# Side-chain edits in an antibody Fv designed against a ThiS family protein

The target was a ThiS family protein from unclassified Deltaproteobacteria.

Target sequence: MAEVNIQGIFGNRFLREKFILNLKEGVSIKEVFSKIDSHLKIKFFKKNLKGLSGGIVILVNGQPVRSPSESDISIKDDDQISILRVIAGG

Starting Fv, numbered sequentially along each chain: VH: EVQLQQSGPELVKPGASVKMSCKASGYTFTDILIHWNKQSHGKSLEWIGYIYLGGGITGYNHKFKGKATLTVDKSSSTAYMDVRTLTSEDSAVYYCGRDDFFHFDYWGQGTTLTVSS VL: DVLMTQTPLSLPVSLGDQASISCRSSQTDDPFIEVATPEWYLQKPGQSPKLLIYKASDRFSGVPDRFSGSGSGTDFTLKISRVEAEDLGVYYCFQDRSGQGTFGGGTKLEIK

Here is the predicted structure of the unmutated complex.
């Protein structure tokens, strides 16, 4: 099962969440963002697919995804997705 | 070093409101959260909510929404909690705590609130 | 709402004993399986709580290595390998899940 880790301030909420997606087949990162918004009952990740700003870093298996709206990455079972807002100069 | 200094004890009558403070001092980044927790005598801790010190974004335990209001004064690095419509069940020690987005690492000394007729 | 069930409520031990404290989070209804990453706190008499463990198993700075956290899913354990007199107090687990923080009911560690 794919693991999602989210940490930072996104829209009007502070998020520090870890949860599991049960993926039978690979899905797009856009679909993952839609599932995240649905799970958290927010309207943030799907809206911001085209342009990440404010220090948001997306990692898939530790590798950065610079342009998630233009990425053809397929998220598979056992993938690790991290969505982090970089806060301070560390 | 980081310190959280809370306002002094309060003795108030039922039906009143109280506003307590939590001042962060030392080298603190403006990008921290202040959490508030309640501990009634002899009972467990209850989480009330948080406020982002840098921008005023809040999150509340649904149990305390409408009962507690969190605000911030960025210029003084001070978080405030206003508790309204007080009853004897609001008598507790209230703690603030710092969260640097990684862990909840420092707590204030607590503010004792006594609601008594 | 997430519930955190902590057991036992009271744990009498002798100095040098191993102590084990359990914390169980309730299962959510949503289509995702949330992974609990609890924190553990010690509140000594007359003091505010202090962080021991975060992310289920990471020791906070200055916490002795006799404290360890473990577990996964909904079941988590704090262990003290050799209890010392300074370990007296009430232990709490805490979890923030979906923007709602929840403390366990506490476990009072007592020296016999």
């Amino acid at each position: 099962m794919a693991e999602v880790n989210i940490q930072g301030i996104f829209g009007n909420r502070f998020l520090r969440e870890k949860f599991i997606l049960n993926l039978k087949e690979g899905v797009s990162i856009k679909e993952v963002f839609s599932k995240i918004d649905s799970h958290l009952k927010i309207k943030f990740f799907k809206k911001n697919l085209k342009g990440l700003s404010g220090g948001i870093v997306i990692l898939v298996n530790g590798q950065p995804v610079r342009s998630p709206s233009e990425s053809d990455i397929s998220i598979k079972d056992d993938d690790q997705i991290s969505i982090l807002r970089v806060i301070a100069g560390g | 070093e980081v310190q959280l200094q809370q306002s002094g004890p309060e003795l108030v009558k039922p039906g009143a409101s109280v506003k307590m403070s939590c001042k962060a001092s030392g080298y603190t980044f403006t990008d921290i959260l202040i959490h508030w927790n309640k501990q009634s005598h002899g009972k467990s801790l209850e989480w009330i909510g948080y406020i982002y010190l840098g921008g005023g974004i809040t999150g509340y335990n649904h149990k305390f929404k409408g009962k507690a209001t969190l605000t911030v004064d960025k210029s003084s690095s001070t978080a405030y909690m206003d508790v309204r419509t007080l009853t004897s069940e609001d008598s507790a020690v209230y703690y603030c705590g710092r969260d640097d987005f990684f862990h909840f690492d420092y707590w204030g000394q607590g503010t004792t609130l006594t609601v008594s007729s | 709402d997430v519930l955190m069930t902590q057991t036992p409520l009271s744990l009498p031990v002798s100095l040098g004993d191993q102590a084990s404290i359990s914390c169980r989070s309730s299962q959510t209804d949503d289509p995702f399986i949330e992974v609990a990453t609890p924190e553990w706190y010690l509140q000594k008499p007359g003091q505010s709580p202090k962080l021991l463990i975060y992310k289920a198993s990471d020791r906070f700075s200055g916490v002795p290595d006799r404290f360890s956290g473990s577990g996964s899913g909904t079941d988590f354990t704090l262990k003290i390998s050799r209890v010392e007199a300074e370990d007296l107090g009430v232990y709490y687990c805490f979890q923030d899940r979906s923007g709602q923080g929840t403390f366990g009911g506490g476990t009072k560690l007592e020296i016999k």

All structures and outcomes described here were computed and remain unverified by experiment.

## Variant 1

Heavy-chain Leu33Val and light-chain Asp96Phe were made in the starting design, which had no reliably modelled contacts. The mutant was predicted to bind far more avidly and became the parent, the best design so far and the basis for further edits. Both new residues lay against target Phe14, and light-chain Phe96 also met target Arg16. A nonpolar pocket for the target's ring probably helped, although neither edit was tested alone.

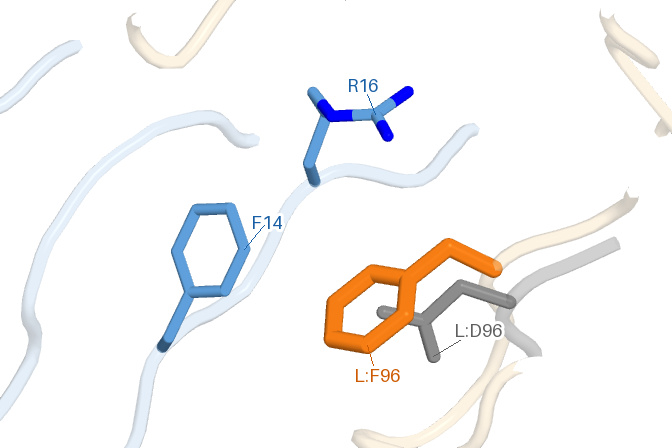
Light-chain Asp96Phe beside target Phe14 and Arg16, with the old side chain gray, the new one orange and target residues blue. Here and below, any dashes link polar atoms that lie close in one sampled model; the discussion ignores those that don't recur across predictions.

## Variant 2

The light chain received Asp30Thr, Glu34His and Phe94Gly. Its Asp30 had grazed target His39, Glu34 had hydrogen-bonded to that histidine near the like-charged target Glu17, and Phe94 had lacked a stable contact. With these edits, the binder was expected to bind much as before, and the parent was kept. Light-chain His34 only brushed target Lys18, so relief of repulsion may have offset the lost hydrogen bond.

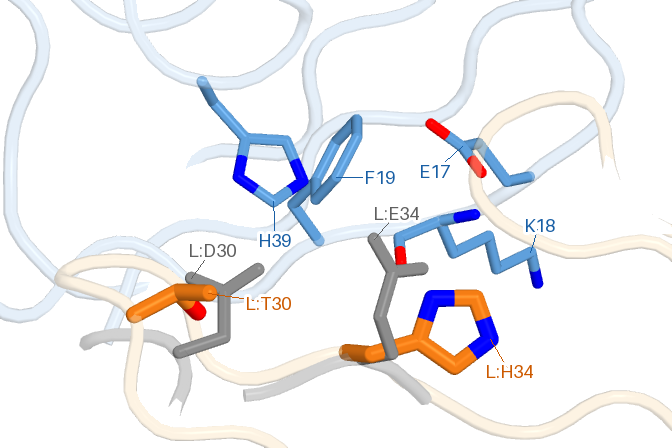
Light-chain Glu34His and Asp30Thr with target Glu17, Lys18, Phe19 and His39.

## Variant 3

Heavy-chain Tyr50Arg and Asp99Asn accompanied light-chain Glu39Gly. The tyrosine had hydrogen-bonded to the backbone of target Phe14, and both acids had formed salt bridges with target Arg16. For the modelled complex, this was a strongly affinity-reducing change. No dependable binding mode remained, plausibly because the arginine had lost its countercharges while positive charge was added nearby.

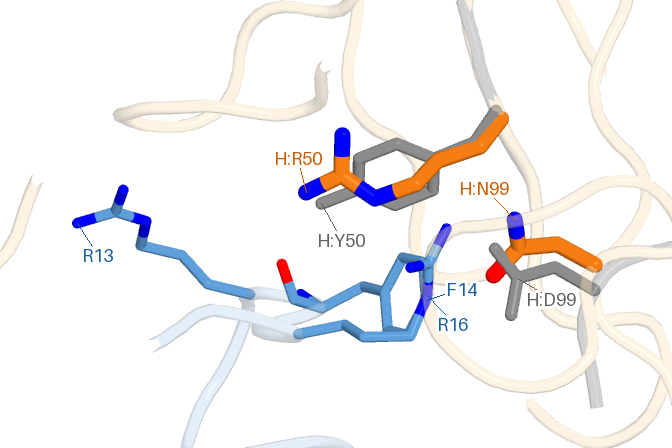
Heavy-chain Tyr50Arg and Asp99Asn, overlaid on the parent's pose, with target Arg13, Phe14 and Arg16.

## Variant 4

Heavy-chain Asp99Gln altered a partner of target Phe14 and Arg16, light-chain Glu34Asp shortened a partner of target His39, and light-chain Phe94Tyr changed a residue without steady contact. Relative to the parent, the edits greatly weakened the predicted association. The binder could not be placed reliably, and loss of the charge facing target Arg16 was again a likely contributor.

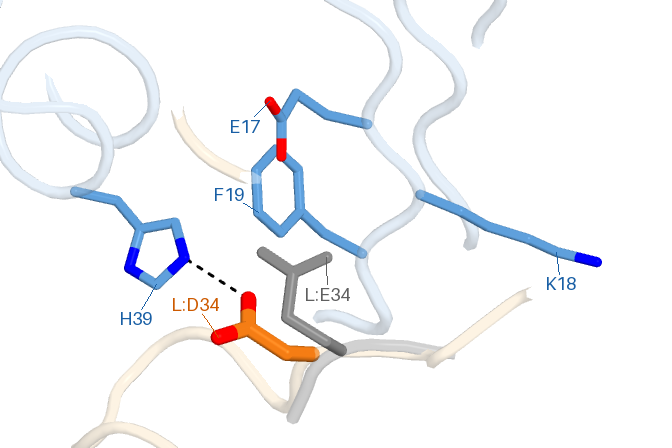
Light-chain Glu34Asp with target Glu17, Lys18, Phe19 and His39.

## Variant 5

Heavy-chain Ile57Gln and His103Trp were combined with light-chain Phe32Glu. The isoleucine had contacted target Asn12, the histidine had grazed target Arg16, and the phenylalanine had rested on target Leu21 and His39. The mutant was predicted to bind about as well as the parent, which was retained. Light-chain Glu32 made a backbone hydrogen bond with target Asn22 and a salt bridge with target Lys35, while light-chain Asp29 and Asp30 paired with target Lys41 and Lys35, respectively. These gains perhaps only repaid the lost aromatic packing.

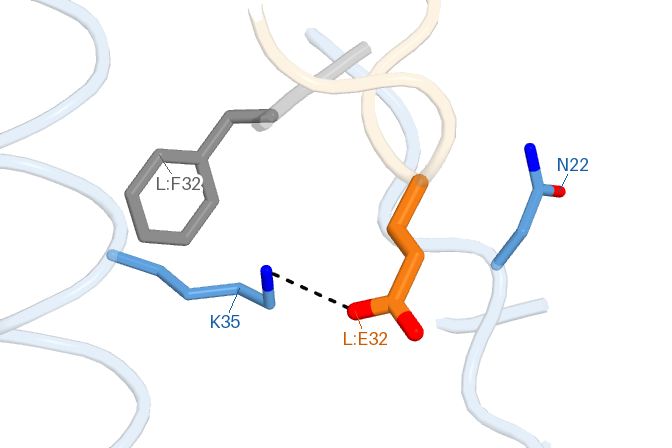
Light-chain Phe32Glu with target Asn22 and Lys35, the parent overlaid on the new pose.

## Variant 6

Heavy-chain Tyr50Val and Ile57Thr replaced residues touching target Phe14 and Asn12, respectively. With these edits, the binder was expected to bind far less avidly. The valine still touched target Phe14 but could not hydrogen-bond to it, and heavy-chain Asp99 lost its contact there. The threonine met target Asn12 and Arg13. A poorer enclosure of the target's ring seemed the likeliest explanation.

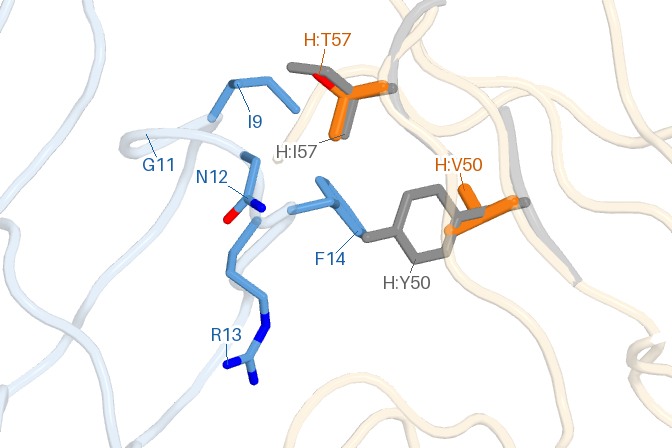
Heavy-chain Ile57Thr and Tyr50Val with target Ile9, Asn12, Arg13 and Phe14.

## Variant 7

Heavy-chain Phe101Leu came with light-chain Ser98Asn and Gly99Asn. The phenylalanine had covered target Gly8, Ile9, Phe14 and Ile87, the serine had made backbone hydrogen bonds to target Arg13 and Glu17, and the glycine had made only glancing contacts. The change was computed to be roughly affinity-neutral and was not kept. Leucine preserved most of the nonpolar packing, which apparently sufficed despite lost hydrogen bonds, including that from heavy-chain Tyr50 to target Phe14.

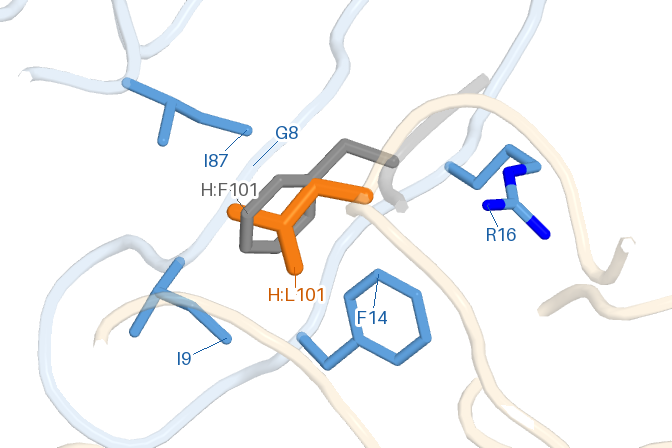
Heavy-chain Phe101Leu with target Gly8, Ile9, Phe14 and Ile87.

## Variant 8

Heavy-chain Phe102Glu removed a ring from target Gln7, and light-chain Phe32Tyr modified the ring against target Leu21 and His39. The predicted association was essentially unaltered, and the parent stood. The glutamate only skimmed the target, whereas the tyrosine's backbone bonded to target Asn22 and light-chain Asp29 paired with target Lys41, possibly balancing the lost packing.

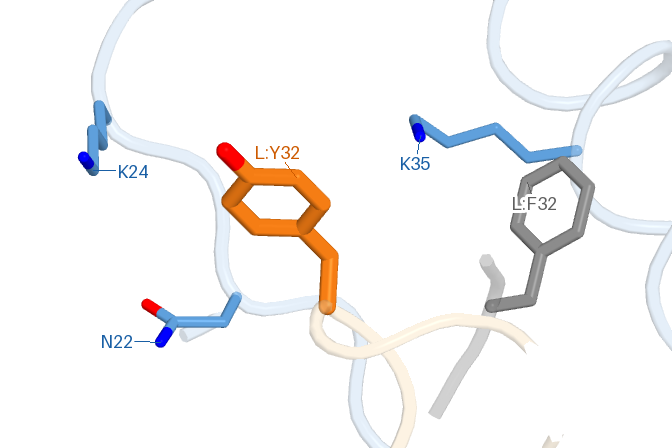
Light-chain Phe32Tyr with target Asn22, Lys24 and Lys35, the parent overlaid on the new pose.

## Variant 9

Heavy-chain Phe101Leu and His103Trp, at sites beside target Phe14 and Arg16, were joined by light-chain Glu34Gly, at a site bonded to target His39. The mutant was predicted to bind less avidly than the parent. The glycine merely brushed target Lys18 and Phe19. Since each heavy-chain edit had appeared in a neutral variant, a more flexible light-chain loop or an accumulation of small losses may have been responsible.

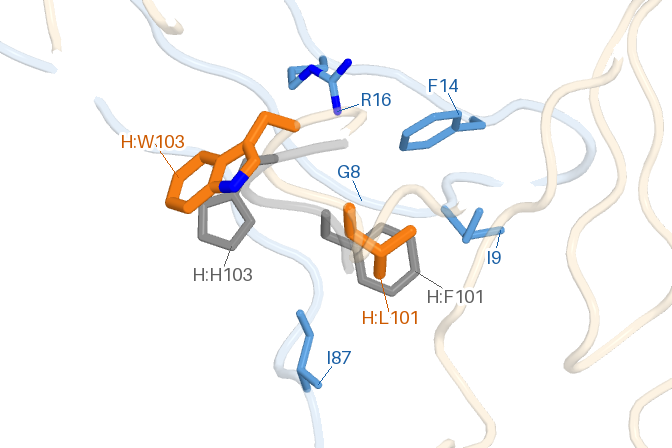
Heavy-chain Phe101Leu and His103Trp with target Ile9, Phe14, Arg16 and Ile87.

## Variant 10

Heavy-chain Val33Ala trimmed a residue lying against target Phe14, and light-chain Phe32Tyr again changed the neighbour of target Leu21 and His39. With this pair, the binder was expected to bind far less avidly, and no convincing complex emerged. Because the tyrosine had been tolerated in variant 8, alanine was probably too small to support the target's ring.

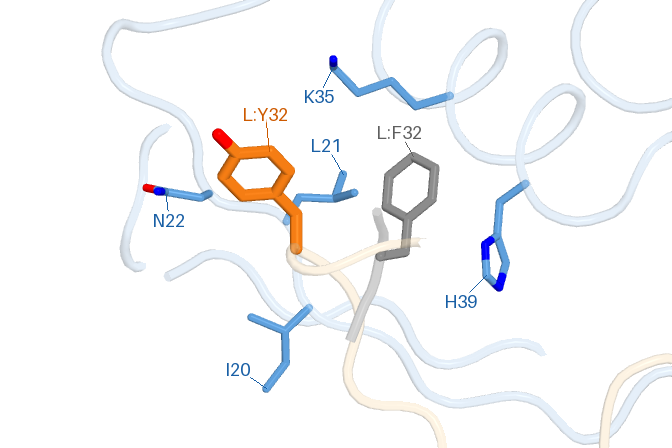
Light-chain Phe32Tyr with target Leu21, Asn22, Lys35 and His39.

## Variant 11

The light chain received Glu34Tyr, Thr37Asn and Ser98Ala. The glutamate had bonded to target His39 near target Glu17, the threonine had grazed target Lys18, and the serine had bonded to target Arg13 and Glu17. For the modelled complex, the change was affinity-enhancing, and this variant became the parent. Light-chain Tyr34 lay against target Met1 and paired its backbone with target Ile20, while light-chain Asn37 made only light contacts. The alanine kept the backbone bond to target Glu17 and reached target Leu40. Added packing and reduced repulsion may both have contributed.

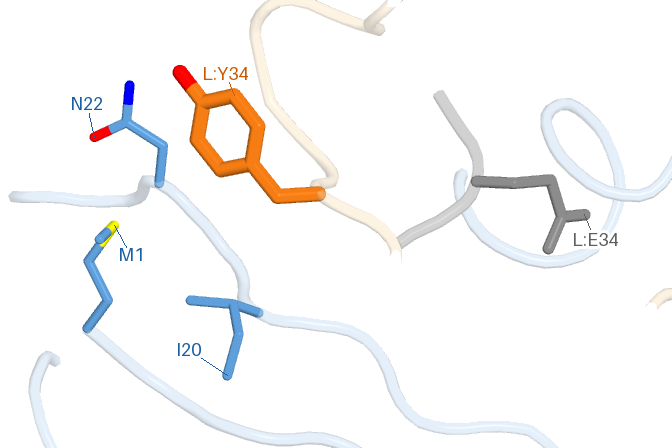
Light-chain Glu34Tyr with target Met1, Ile20 and Asn22, the previous parent overlaid on the new pose.

## Variant 12

Heavy-chain Tyr50Trp and Phe102Ser and light-chain Phe32Asp replaced residues then contacting target Phe14, Gln7 and Asn22, respectively. Relative to the parent, they strengthened the predicted association and were carried forward. Tryptophan kept a ring against target Phe14, serine hydrogen-bonded to target Gln7, and aspartate added a salt bridge with target Lys35. Heavy-chain Asp31 and Tyr52 also engaged target Arg85. Better polar matching was a plausible cause, though no single edit could be credited.

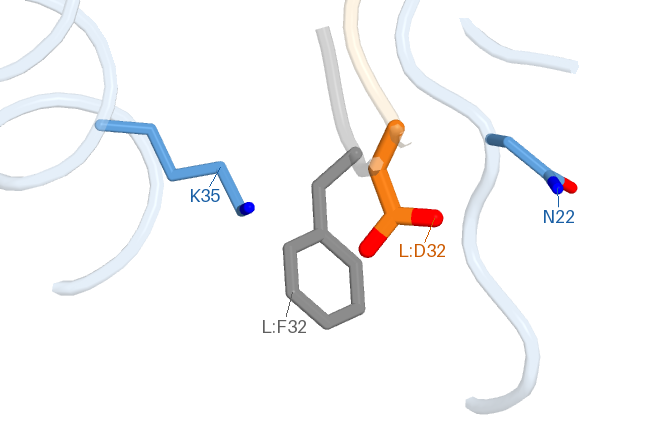
Light-chain Phe32Asp with target Asn22 and Lys35.

## Variant 13

Heavy-chain Phe104Val changed a residue in marginal contact with target Arg16, and light-chain Ala36Pro changed one whose backbone paired with target Lys18. The mutant was predicted to bind less avidly than the parent. Proline made no lasting contact, and light-chain Asp32 lost its backbone bond to target Asn22. Being rigid and lacking an amide hydrogen, proline probably disturbed the loop's alignment with the target strand.

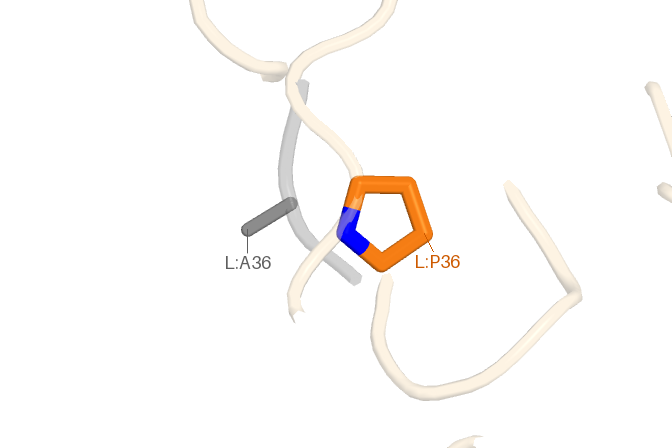
Light-chain Ala36Pro, the parent overlaid on the new pose, with no target residue near enough to draw.

## Variant 14

Light-chain Asp32Phe, Tyr34Thr and Ala36Asn altered partners of target Lys35, Met1 and Lys18, respectively. With these edits, the binder was expected to bind less avidly. Their backbone hydrogen bonds survived, but the position 32 salt bridge, the packing on target Met1 and heavy-chain contacts with target Arg85 disappeared. Side chains therefore seemed to matter beyond backbone pairing.

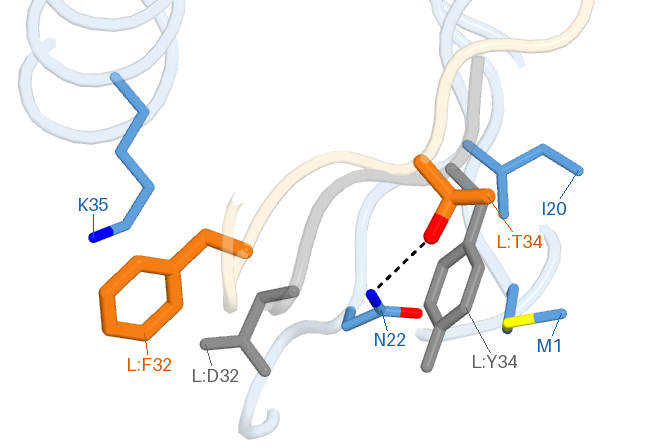
Light-chain Asp32Phe and Tyr34Thr with target Met1, Ile20, Asn22 and Lys35.

## Variant 15

Heavy-chain Tyr52Lys and Ile57Leu accompanied light-chain Asn37Phe. The tyrosine had touched target Ile9 and hydrogen-bonded to target Arg85, the isoleucine had met target Ile9 and Asn12, and the asparagine had rested on target Lys18. The change was computed to be strongly affinity-reducing. Phenylalanine preserved its site's contact, but leucine packed loosely, and target Arg85 lost both the hydrogen bond and its salt bridge with heavy-chain Asp31. The new lysine may have repelled that arginine.

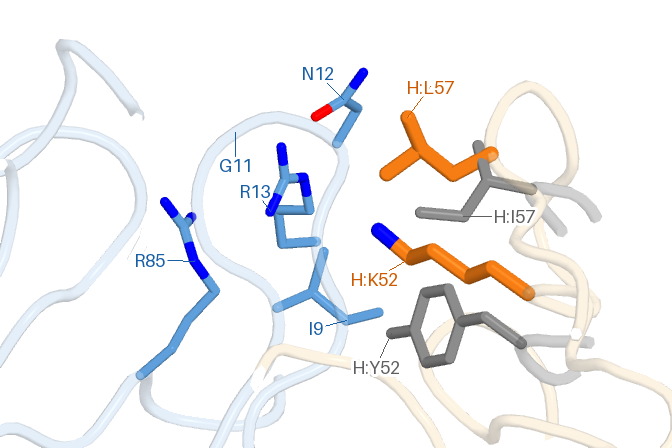
Heavy-chain Ile57Leu and Tyr52Lys with target Ile9, Asn12 and Arg85.

## Variant 16

Light-chain Asp32Glu and Glu39Pro changed acids paired with target Lys35 and Arg16, respectively, while light-chain Phe96Val removed a ring from target Phe14 and Arg16. Relative to the parent, the edits greatly weakened the predicted association, leaving no well-defined complex. Glutamate had reached target Lys35 in variant 5, so the losses around target Phe14 and Arg16 were the likelier cause.

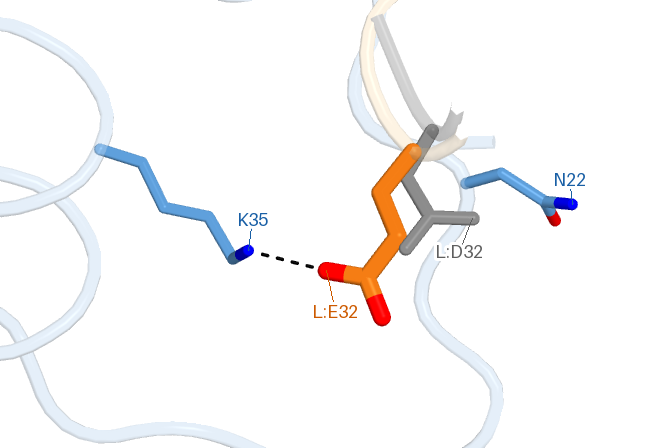
Light-chain Asp32Glu with target Asn22 and Lys35.

## Variant 17

Heavy-chain Ser102Ala and Phe104Ile came with light-chain Val35Lys. The serine had hydrogen-bonded to target Gln7, the phenylalanine had grazed target Arg16, and the valine had skimmed target Lys18, Phe19 and His39. The mutant was predicted to bind less avidly than the parent. Alanine exchanged the serine's bond for a backbone bond to target Arg16, and lysine found no stable partner. Light-chain Ala36 also separated from target Lys18, perhaps because the new positive charge was unwelcome there.

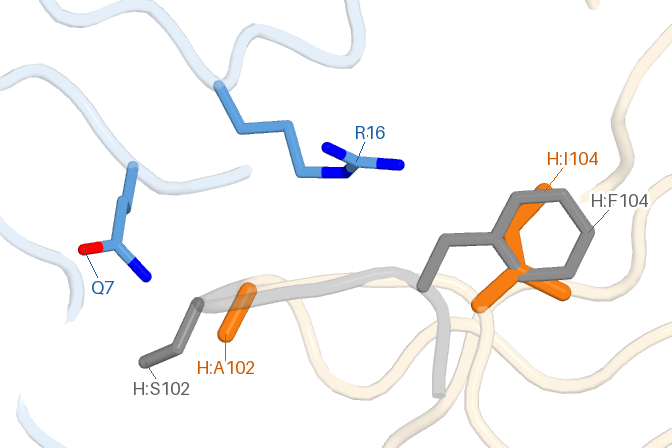
Heavy-chain Ser102Ala and Phe104Ile with target Gln7 and Arg16.

## Variant 18

Heavy-chain Asp99Tyr and light-chain Phe96Leu altered partners of target Phe14 and Arg16, while light-chain Tyr34Glu altered a partner of target Met1 and Ile20. With these edits, the binder was expected to bind far less avidly. No reliable placement was found, probably reflecting the combined loss of a salt bridge and aromatic packing.

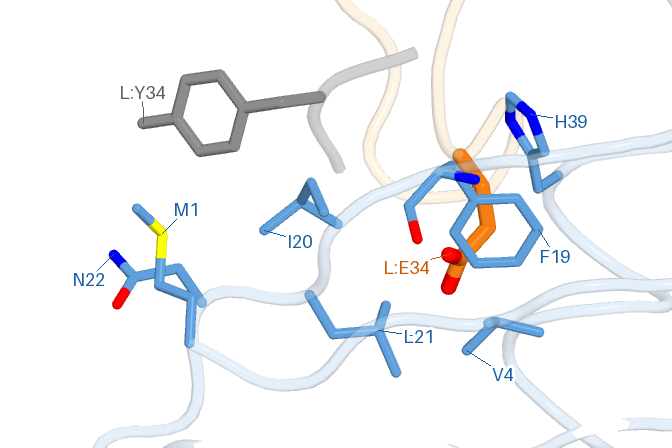
Light-chain Tyr34Glu, overlaid on the parent's pose, with target Met1, Ile20, Asn22 and His39.

## What the predictions favored

Variant 12 was the best design overall, with far stronger predicted binding than the start. It carried heavy-chain Leu33Val, Tyr50Trp and Phe102Ser, and light-chain Phe32Asp, Glu34Tyr, Thr37Asn, Asp96Phe and Ser98Ala.

Final Fv: VH: EVQLQQSGPELVKPGASVKMSCKASGYTFTDIVIHWNKQSHGKSLEWIGWIYLGGGITGYNHKFKGKATLTVDKSSSTAYMDVRTLTSEDSAVYYCGRDDFSHFDYWGQGTTLTVSS VL: DVLMTQTPLSLPVSLGDQASISCRSSQTDDPDIYVANPEWYLQKPGQSPKLLIYKASDRFSGVPDRFSGSGSGTDFTLKISRVEAEDLGVYYCFQFRAGQGTFGGGTKLEIK

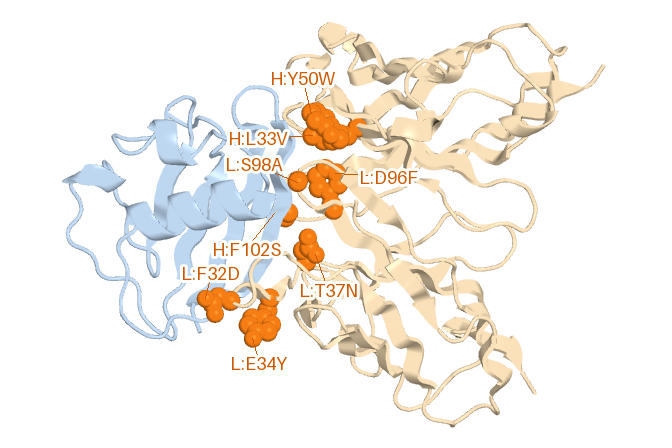
The final complex, with the target pale blue, the binder pale orange and side chains differing from the start as orange spheres.

Because edits came in groups, preferences at single positions remained inferences. The predictions chiefly favored enclosing target Phe14 with valine at heavy-chain 33, aromatic rings at heavy-chain 50 and light-chain 96, and a large nonpolar residue at heavy-chain 101. They also favored acids at heavy-chain 99 and light-chain 39 to hold target Arg16.

Around this core, they favored heavy-chain Asp31 and Tyr52 facing target Arg85, and a small hydrogen-bonding residue at heavy-chain 102 facing target Gln7. The first light-chain loop fared best with its backbone paired along target Lys18, Ile20 and Asn22, tyrosine against target Met1, and acids facing target Lys35 and Lys41.

The changes to avoid, on these predictions, were removing the acids around target Arg16, shrinking heavy-chain Val33, replacing the rings at heavy-chain 50 or light-chain 96 with nonaromatic residues, placing proline at light-chain 36, and introducing lysine near target Arg85 or Lys18.